# Nanobody changes at the helical face of an HMA domain-containing protein

The starting design is a 123-residue nanobody (VHH) modelled against a mostly helical surface of an HMA domain-containing protein from Bacteroidota. Every structure and effect on binding described here comes from computation rather than experiment.

Target sequence: MQKIYFTVMIKVILYSWNEGLKKVSLTKLQIDLLGKSLKESKSNVDLLLEGNKVIFEVENPDLAKVFLHEADKLGVNCKMFVE

Starting nanobody: QVQLQESGGGLVQAGGSLRLSCTASGRTFGIRISGWFRQAPGKEREFVATVLSSDGSTDYADSVKGRFTISRDNAKNTVYLQMNSLKPEDTAVYYCAAFAPDTPVPGKVNDYWGQGTQVTVSS

Modelled complex:
Amino acid sequence: MQKIYFTVMIKVILYSWNEGLKKVSLTKLQIDLLGKSLKESKSNVDLLLEGNKVIFEVENPDLAKVFLHEADKLGVNCKMFVE
Amino acid sequence: QVQLQESGGGLVQAGGSLRLSCTASGRTFGIRISGWFRQAPGKEREFVATVLSSDGSTDYADSVKGRFTISRDNAKNTVYLQMNSLKPEDTAVYYCAAFAPDTPVPGKVNDYWGQGTQVTVSS
Repeated sequence: MQKIYFTVMIKVILYSWNEGLKKVSLTKLQIDLLGKSLKESKSNVDLLLEGNKVIFEVENPDLAKVFLHEADKLGVNCKMFVE
Repeated sequence: QVQLQESGGGLVQAGGSLRLSCTASGRTFGIRISGWFRQAPGKEREFVATVLSSDGSTDYADSVKGRFTISRDNAKNTVYLQMNSLKPEDTAVYYCAAFAPDTPVPGKVNDYWGQGTQVTVSS
């Protein structure tokens, strides 16, 4: 008898990008779907372009799936997992 | 607080069409993305179609692209899903959903769901 706790957060990881990445659209996607500020959203795109992974914690698995689908269409390689 | 009401589900023969409606009421001006999700028995809920409030852009799951069309009437706070060329594999409970950032907490997004409407496609 033993599961004493579960992780309820979904992690969405942007780990690389393809040529043709739509940077402005990726900034806007974070604002519209994840409620991020413009400043944070631009900073995350810059980090990704510099070769860093960008990690989001998303409480809603349905929203996380939509974000992954949209980000993929914009040229981002991304995945999700439950921590 | 936002309430979503779906309508338009039912039984239809393969190749047929249905139009689902989802009307939002309450404090709706914070909604940034609206959409349709579906869940077949024994499967995880999957997105079907979404529309962004900011520019009206739409997106679709690959399985429905070309057959389903999402649209919205902002004056009525209503989102529609026109489903054409229906297949038995489209059988599911269809849920309307809306996502709104909670204004005082950066990065927090509230989600709202309807009760679901059954769509059954017979062969």

Numbering is sequential along each chain, not by an antibody scheme. The binder's framework residues Phe37, Phe47 and Trp113 cover target Asp62, Val66 and His69, while its Glu44 and Arg45 form salt bridges with target Lys65 and Asp62. CDR1 meets target Asp32 and Leu33, CDR2 reaches target Lys28, Glu70 and Lys73, and CDR3 lies over target Gly35, Asn60 and Leu63.

Each step changes the baseline, meaning the best binder so far.

## Step 1: Ser54 to Asp

Changing Ser54 to Asp in CDR2 leaves predicted affinity about the same. Serine only grazes target Lys28 and Asp32. Aspartate forms a salt bridge with the lysine but approaches the other residue's negative charge, so attraction and repulsion may cancel. Serine stays.

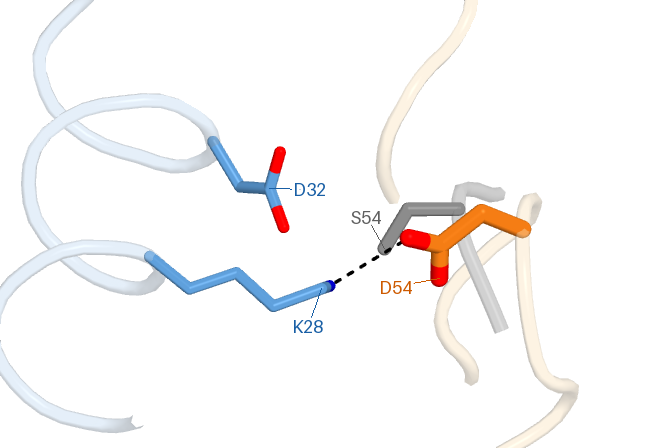
Ser54 to Asp beside target Lys28 and Asp32, with the old side chain gray, the new one orange and target residues blue. Here and below, any dashes link polar atoms that lie close in one sampled model; some don't hold up in repeat predictions, and the text doesn't count them.

## Step 2: Ile33 to Leu

With Ile33 to Leu in CDR1, the design is predicted to bind much more tightly. Both isomers rest against target Leu33, but leucine branches farther from the backbone and may fit this hydrophobic spot better. Binder Asp59 and Asp62 also gain contacts with target His69. This becomes the baseline.

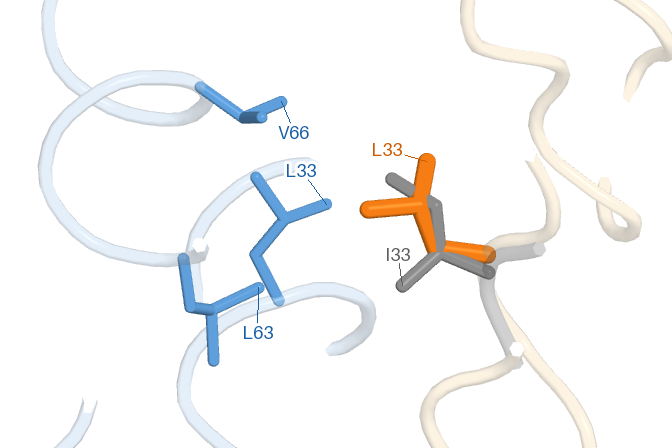
Ile33 to Leu, with target Leu33, Leu63 and Val66.

## Step 3: Arg32 to Lys and Asp59 to Asn

Arg32 to Lys in CDR1 and Asp59 to Asn in CDR2 together increase predicted affinity. Lysine lies against target Asp32, as arginine does. Asparagine keeps the hydrogen bond to target His69 and gives up a salt bridge with target Lys73, but removes a negative charge beside target Glu70. That relief may help, although neither change is tested alone. Both carry forward.

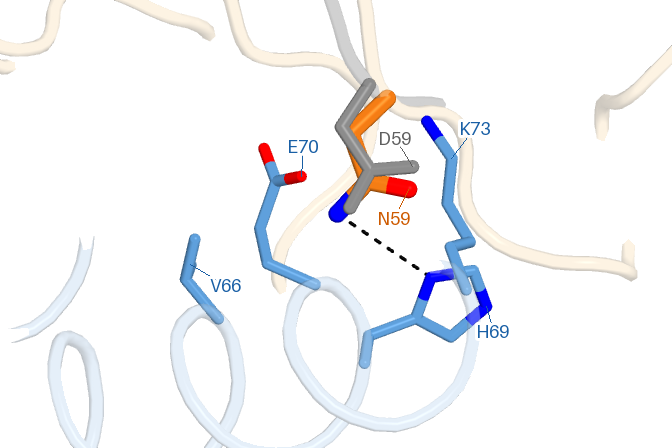
Asp59 to Asn, with target His69, Glu70 and Lys73.

## Step 4: Leu33 to Tyr and Asp111 to Val

Pairing Leu33 to Tyr with Asp111 to Val in CDR3 is computed to be unfavorable. The tyrosine spreads beyond target Leu33 onto target Leu29, Asp32 and Glu70. Valine trades a hydrogen bond to target Asn60 for contact with target Leu63, and binder Glu44 loses its salt bridge. The added packing may not repay those polar losses, and the baseline stands.

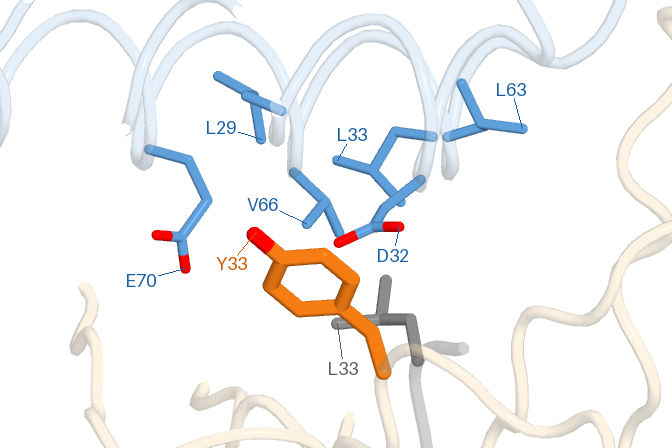
Leu33 to Tyr among target Leu29, Asp32, Leu33 and Glu70.

## Step 5: Asn59 to Asp and Asp111 to Val

On changing Asn59 to Asp and Asp111 to Val, predicted affinity decreases sharply. Negative charge returns beside target Glu70, and valine cannot hydrogen-bond to target Asn60. Binder Gly107 also loses its backbone bond to target Gly35. Either change could be responsible, and neither is kept.

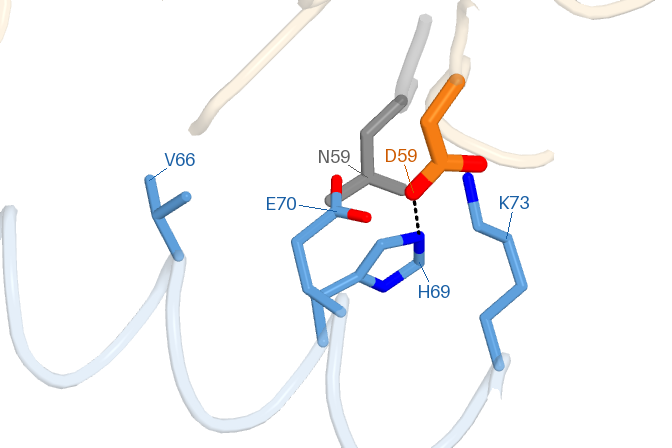
Asn59 to Asp near target His69, Glu70 and Lys73.

## Step 6: Leu33 to Tyr and Ser57 to Asp

The variant combining Leu33 to Tyr with Ser57 to Asp in CDR2 is predicted to bind much more weakly. Aspartate gains a salt bridge with target Lys73 where serine has no lasting contact. Tyrosine again spreads out, and binder Asn59 shifts its hydrogen bond to the backbone of target His69, suggesting a disturbed fit. Both changes are dropped.

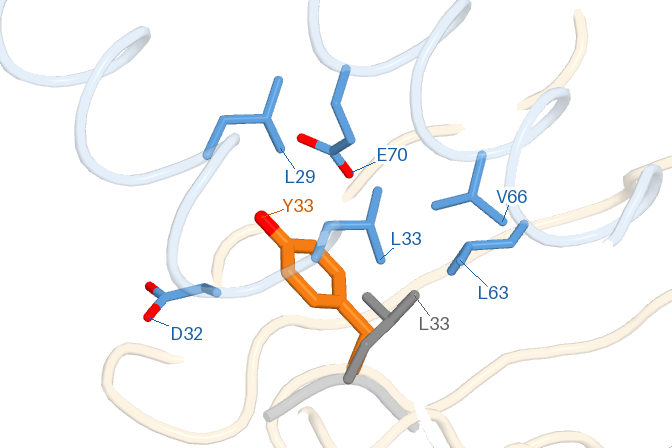
Leu33 to Tyr, with target Leu29, Leu33, Val66 and Glu70.

## Step 7: Leu33 to Tyr

Leu33 to Tyr alone is computed to be strongly unfavorable. The ring still touches target Leu33, but binder Asn59 loses its packing against target His69, and binder Pro101 moves from target Asp32 to Gly35. Tyrosine is probably too bulky to sit here without displacing other contacts. Leucine remains.

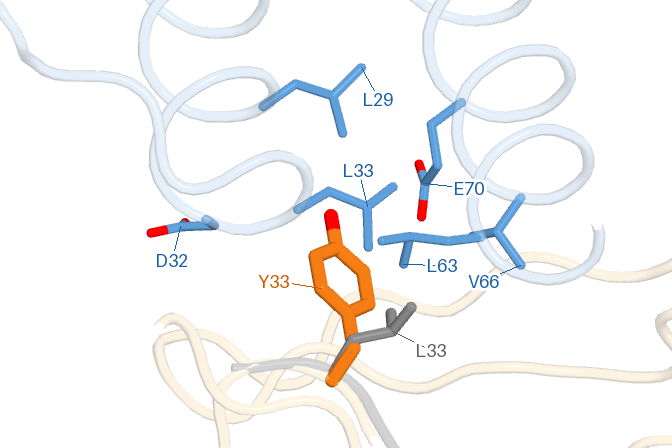
Leu33 to Tyr near target Asp32, Leu33, Leu63 and Val66.

## Step 8: Phe99 to Val and Gly107 to His

Two CDR3 changes, Phe99 to Val and Gly107 to His, greatly decrease predicted affinity. In the baseline, the phenylalanine contacts target Leu63 and the glycine bonds backbone to backbone with target Gly35. The variant cannot be placed reliably on the target, so its contacts are unknown. It is set aside.

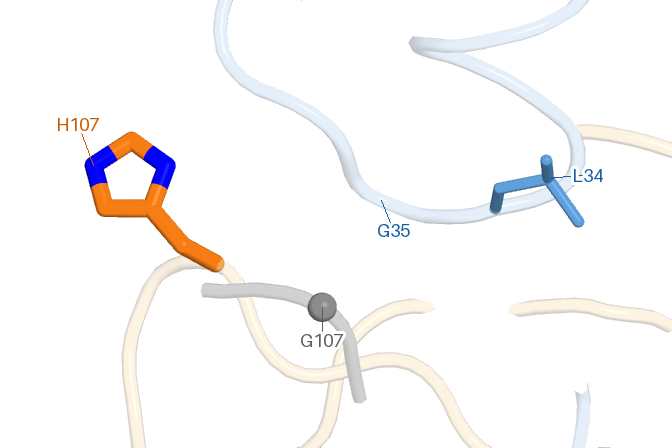
Gly107 to His, overlaid on the earlier design's pose, with target Leu34 and Gly35.

## Step 9: Gly107 to Lys

With Gly107 to Lys, the nanobody is predicted to bind far more weakly. Lysine touches target Gly35, but the backbone hydrogen bond disappears. Glycine's lack of a side chain probably lets the two backbones meet, and it is retained.

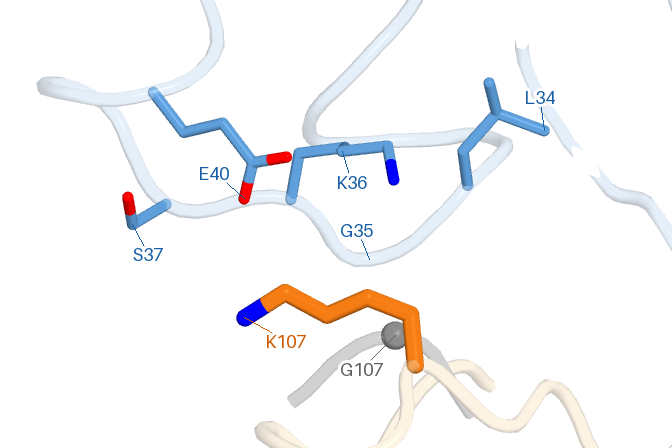
Gly107 to Lys beside target Leu34, Gly35 and Lys36.

## Step 10: Asn59 to His

Asn59 to His brings a large decrease in predicted affinity. Asparagine contacts target His69 and Glu70 and hydrogen-bonds to the former, whereas histidine touches and bonds to the glutamate only. Binder Thr58 also loses its backbone bond to target Lys73, so the larger ring may shift CDR2. The baseline is unchanged.

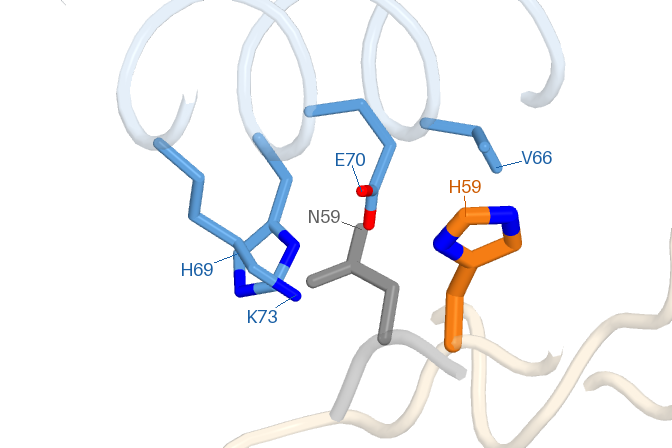
Asn59 to His, with target His69, Glu70 and Lys73.

## Step 11: Leu52 to Arg

Leu52 to Arg in CDR2 is computed to be roughly neutral. Leucine only brushes the target, while arginine forms salt bridges with target Asp32 and Glu70. The cost of stripping water from these charges, plus a lost backbone bond from binder Thr58, may offset the gain. The change is not adopted.

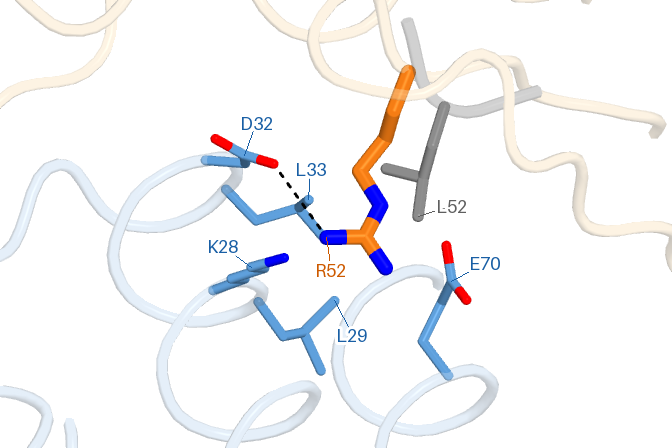
Leu52 to Arg near target Asp32, Leu33 and Glu70.

## Step 12: Asp111 to Val

By itself, Asp111 to Val decreases predicted affinity steeply. Valine stays against target Asn60 but cannot hydrogen-bond to its amide, which suggests that this bond matters. Aspartate is kept. The contacts do not explain why pairing this change with tyrosine in step 4 costs less than either does alone.

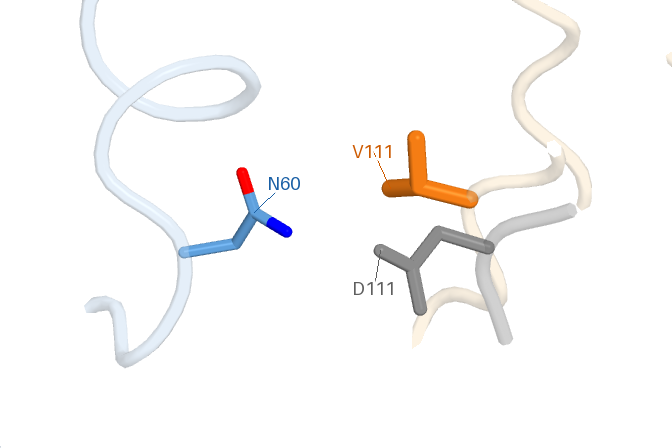
Asp111 to Val beside target Asn60.

## Step 13: Ser57 to Asp and Asp111 to Val

Ser57 to Asp combined with Asp111 to Val is computed to be highly unfavorable. The bond to target Asn60 is lost again, and step 12 suggests that valine is enough to explain the result. The new aspartate pairs with target Lys73 but sits near the like charge of target Glu70. Neither change carries forward.

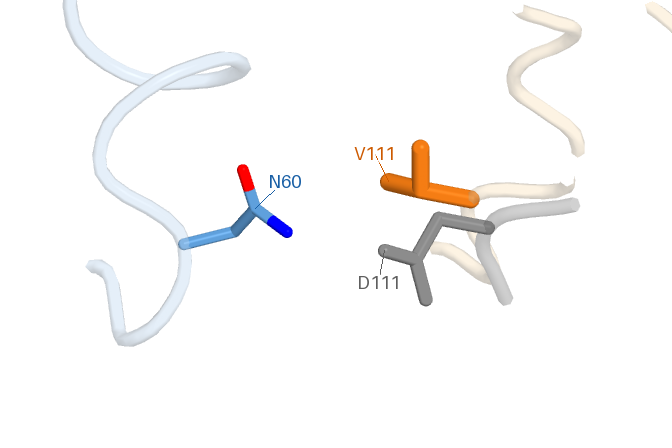
Asp111 to Val, with target Asn60.

## Step 14: Leu33 to Ile

After reverting Leu33 to Ile, the design is predicted to bind more weakly. Isoleucine still meets target Leu33 and also reaches target Glu70, but binder Phe47 loses contact with target Val66. As in step 2, side-chain shape appears to matter. Leucine stays.

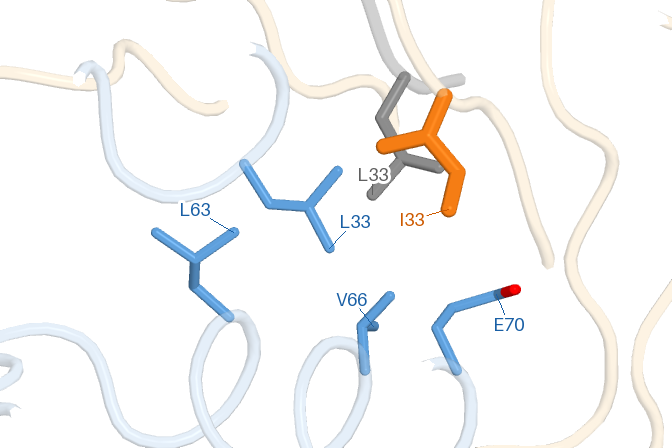
Leu33 to Ile among target Leu33, Val66 and Glu70.

## Step 15: Thr58 to Tyr and Pro104 to Val

With Thr58 to Tyr in CDR2 and Pro104 to Val in CDR3, predicted affinity increases. Direct contacts do not explain this: position 58 keeps its backbone bond to target Lys73, and position 104 has no persistent contact before or after. Binder Leu52 now settles against target Leu29 and Glu70, hinting at an indirect effect of one or both changes. The pair joins the baseline.

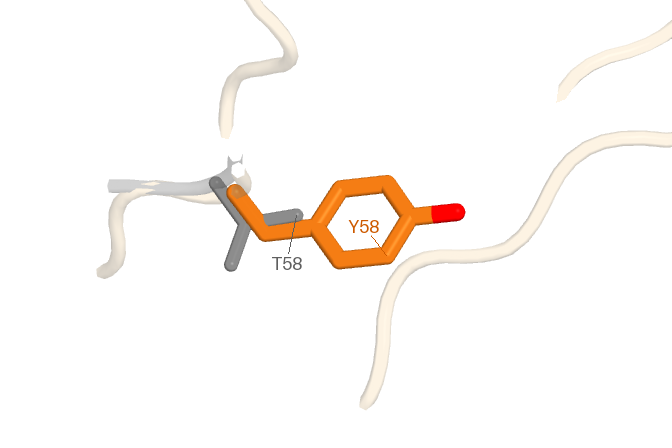
Thr58 to Tyr, with no target residue near enough to be drawn.

## Step 16: Leu33 to Glu and Tyr58 to Glu

Changing Leu33 to Glu and Tyr58 to Glu is computed to be very unfavorable. The model gives no dependable placement for this variant. A charge where leucine meets target Leu33 and Val66 would plausibly be costly, but the two effects cannot be separated. The baseline holds.

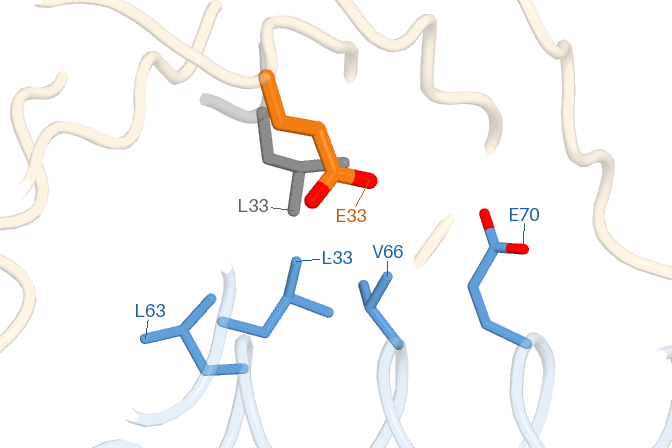
Leu33 to Glu, overlaid on the earlier design's pose, with target Leu33, Val66 and Glu70.

## Step 17: Leu33 to Tyr and Pro101 to Ser

A design carrying Leu33 to Tyr and, in CDR3, Pro101 to Ser is predicted to bind much more weakly. Tyrosine adds contacts with target Leu29 and Glu70, while serine gives up proline's contact with target Asp32. Binder Glu44, Phe47 and Leu52 lose contacts too, consistent with crowding by the ring. Both changes are discarded.

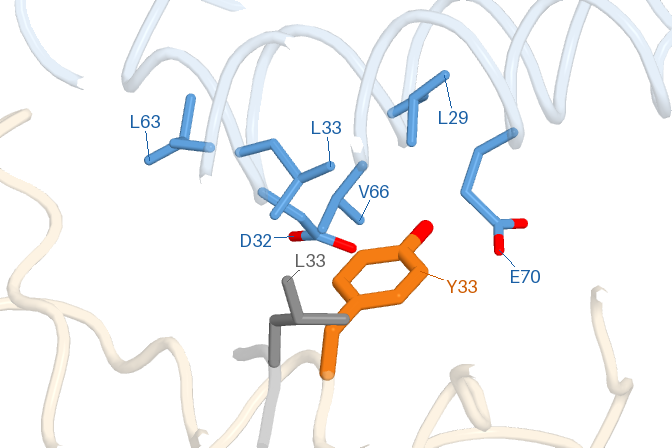
Leu33 to Tyr beside target Leu29, Leu33, Val66 and Glu70.

## The resulting design

The best design comes from step 15 and is predicted to bind much more tightly than the start. It carries Arg32 to Lys, Ile33 to Leu, Thr58 to Tyr, Asp59 to Asn and Pro104 to Val.

Final sequence: QVQLQESGGGLVQAGGSLRLSCTASGRTFGIKLSGWFRQAPGKEREFVATVLSSDGSYNYADSVKGRFTISRDNAKNTVYLQMNSLKPEDTAVYYCAAFAPDTVVPGKVNDYWGQGTQVTVSS

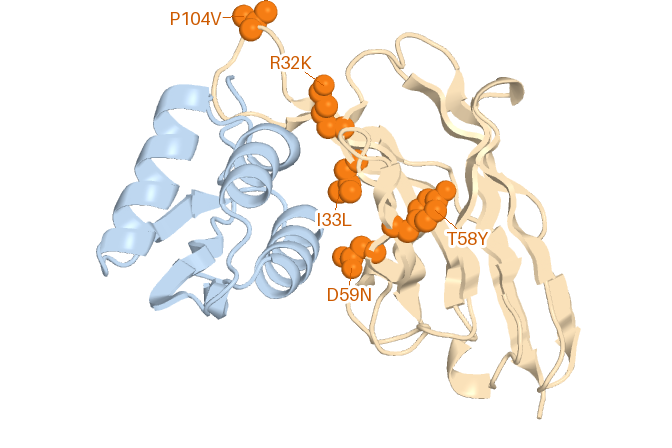
The final complex, with the target pale blue, the binder pale orange and side chains that differ from the start as orange spheres.

## What this target wants from a binder

The predictions favor well-fitted hydrophobic cover for target Leu33, Leu63 and Val66. Leucine at binder position 33 has the clearest support, outperforming isoleucine and tyrosine. Binder Phe37, Phe47, Phe99 and Val109 extend that cover, flanked by salt bridges from binder Glu44 and Arg45, though none of these is tested alone.

Around that patch, the models favor binder residues that preserve hydrogen bonds: glycine at 107 for target Gly35, aspartate at 111 for target Asn60, and compact, neutral asparagine at 59 for target His69. Binder Lys32, Tyr58 and Val104 are supported only as members of pairs.

The predictions argue against a bulky ring or, less certainly, an acid at binder positions 33 and 59, a large side chain at 107, and a nonpolar one at 111. New salt bridges from binder positions 52 and 54 bring no predicted gain, so extra contacts alone are a poor guide on this surface of mixed charge.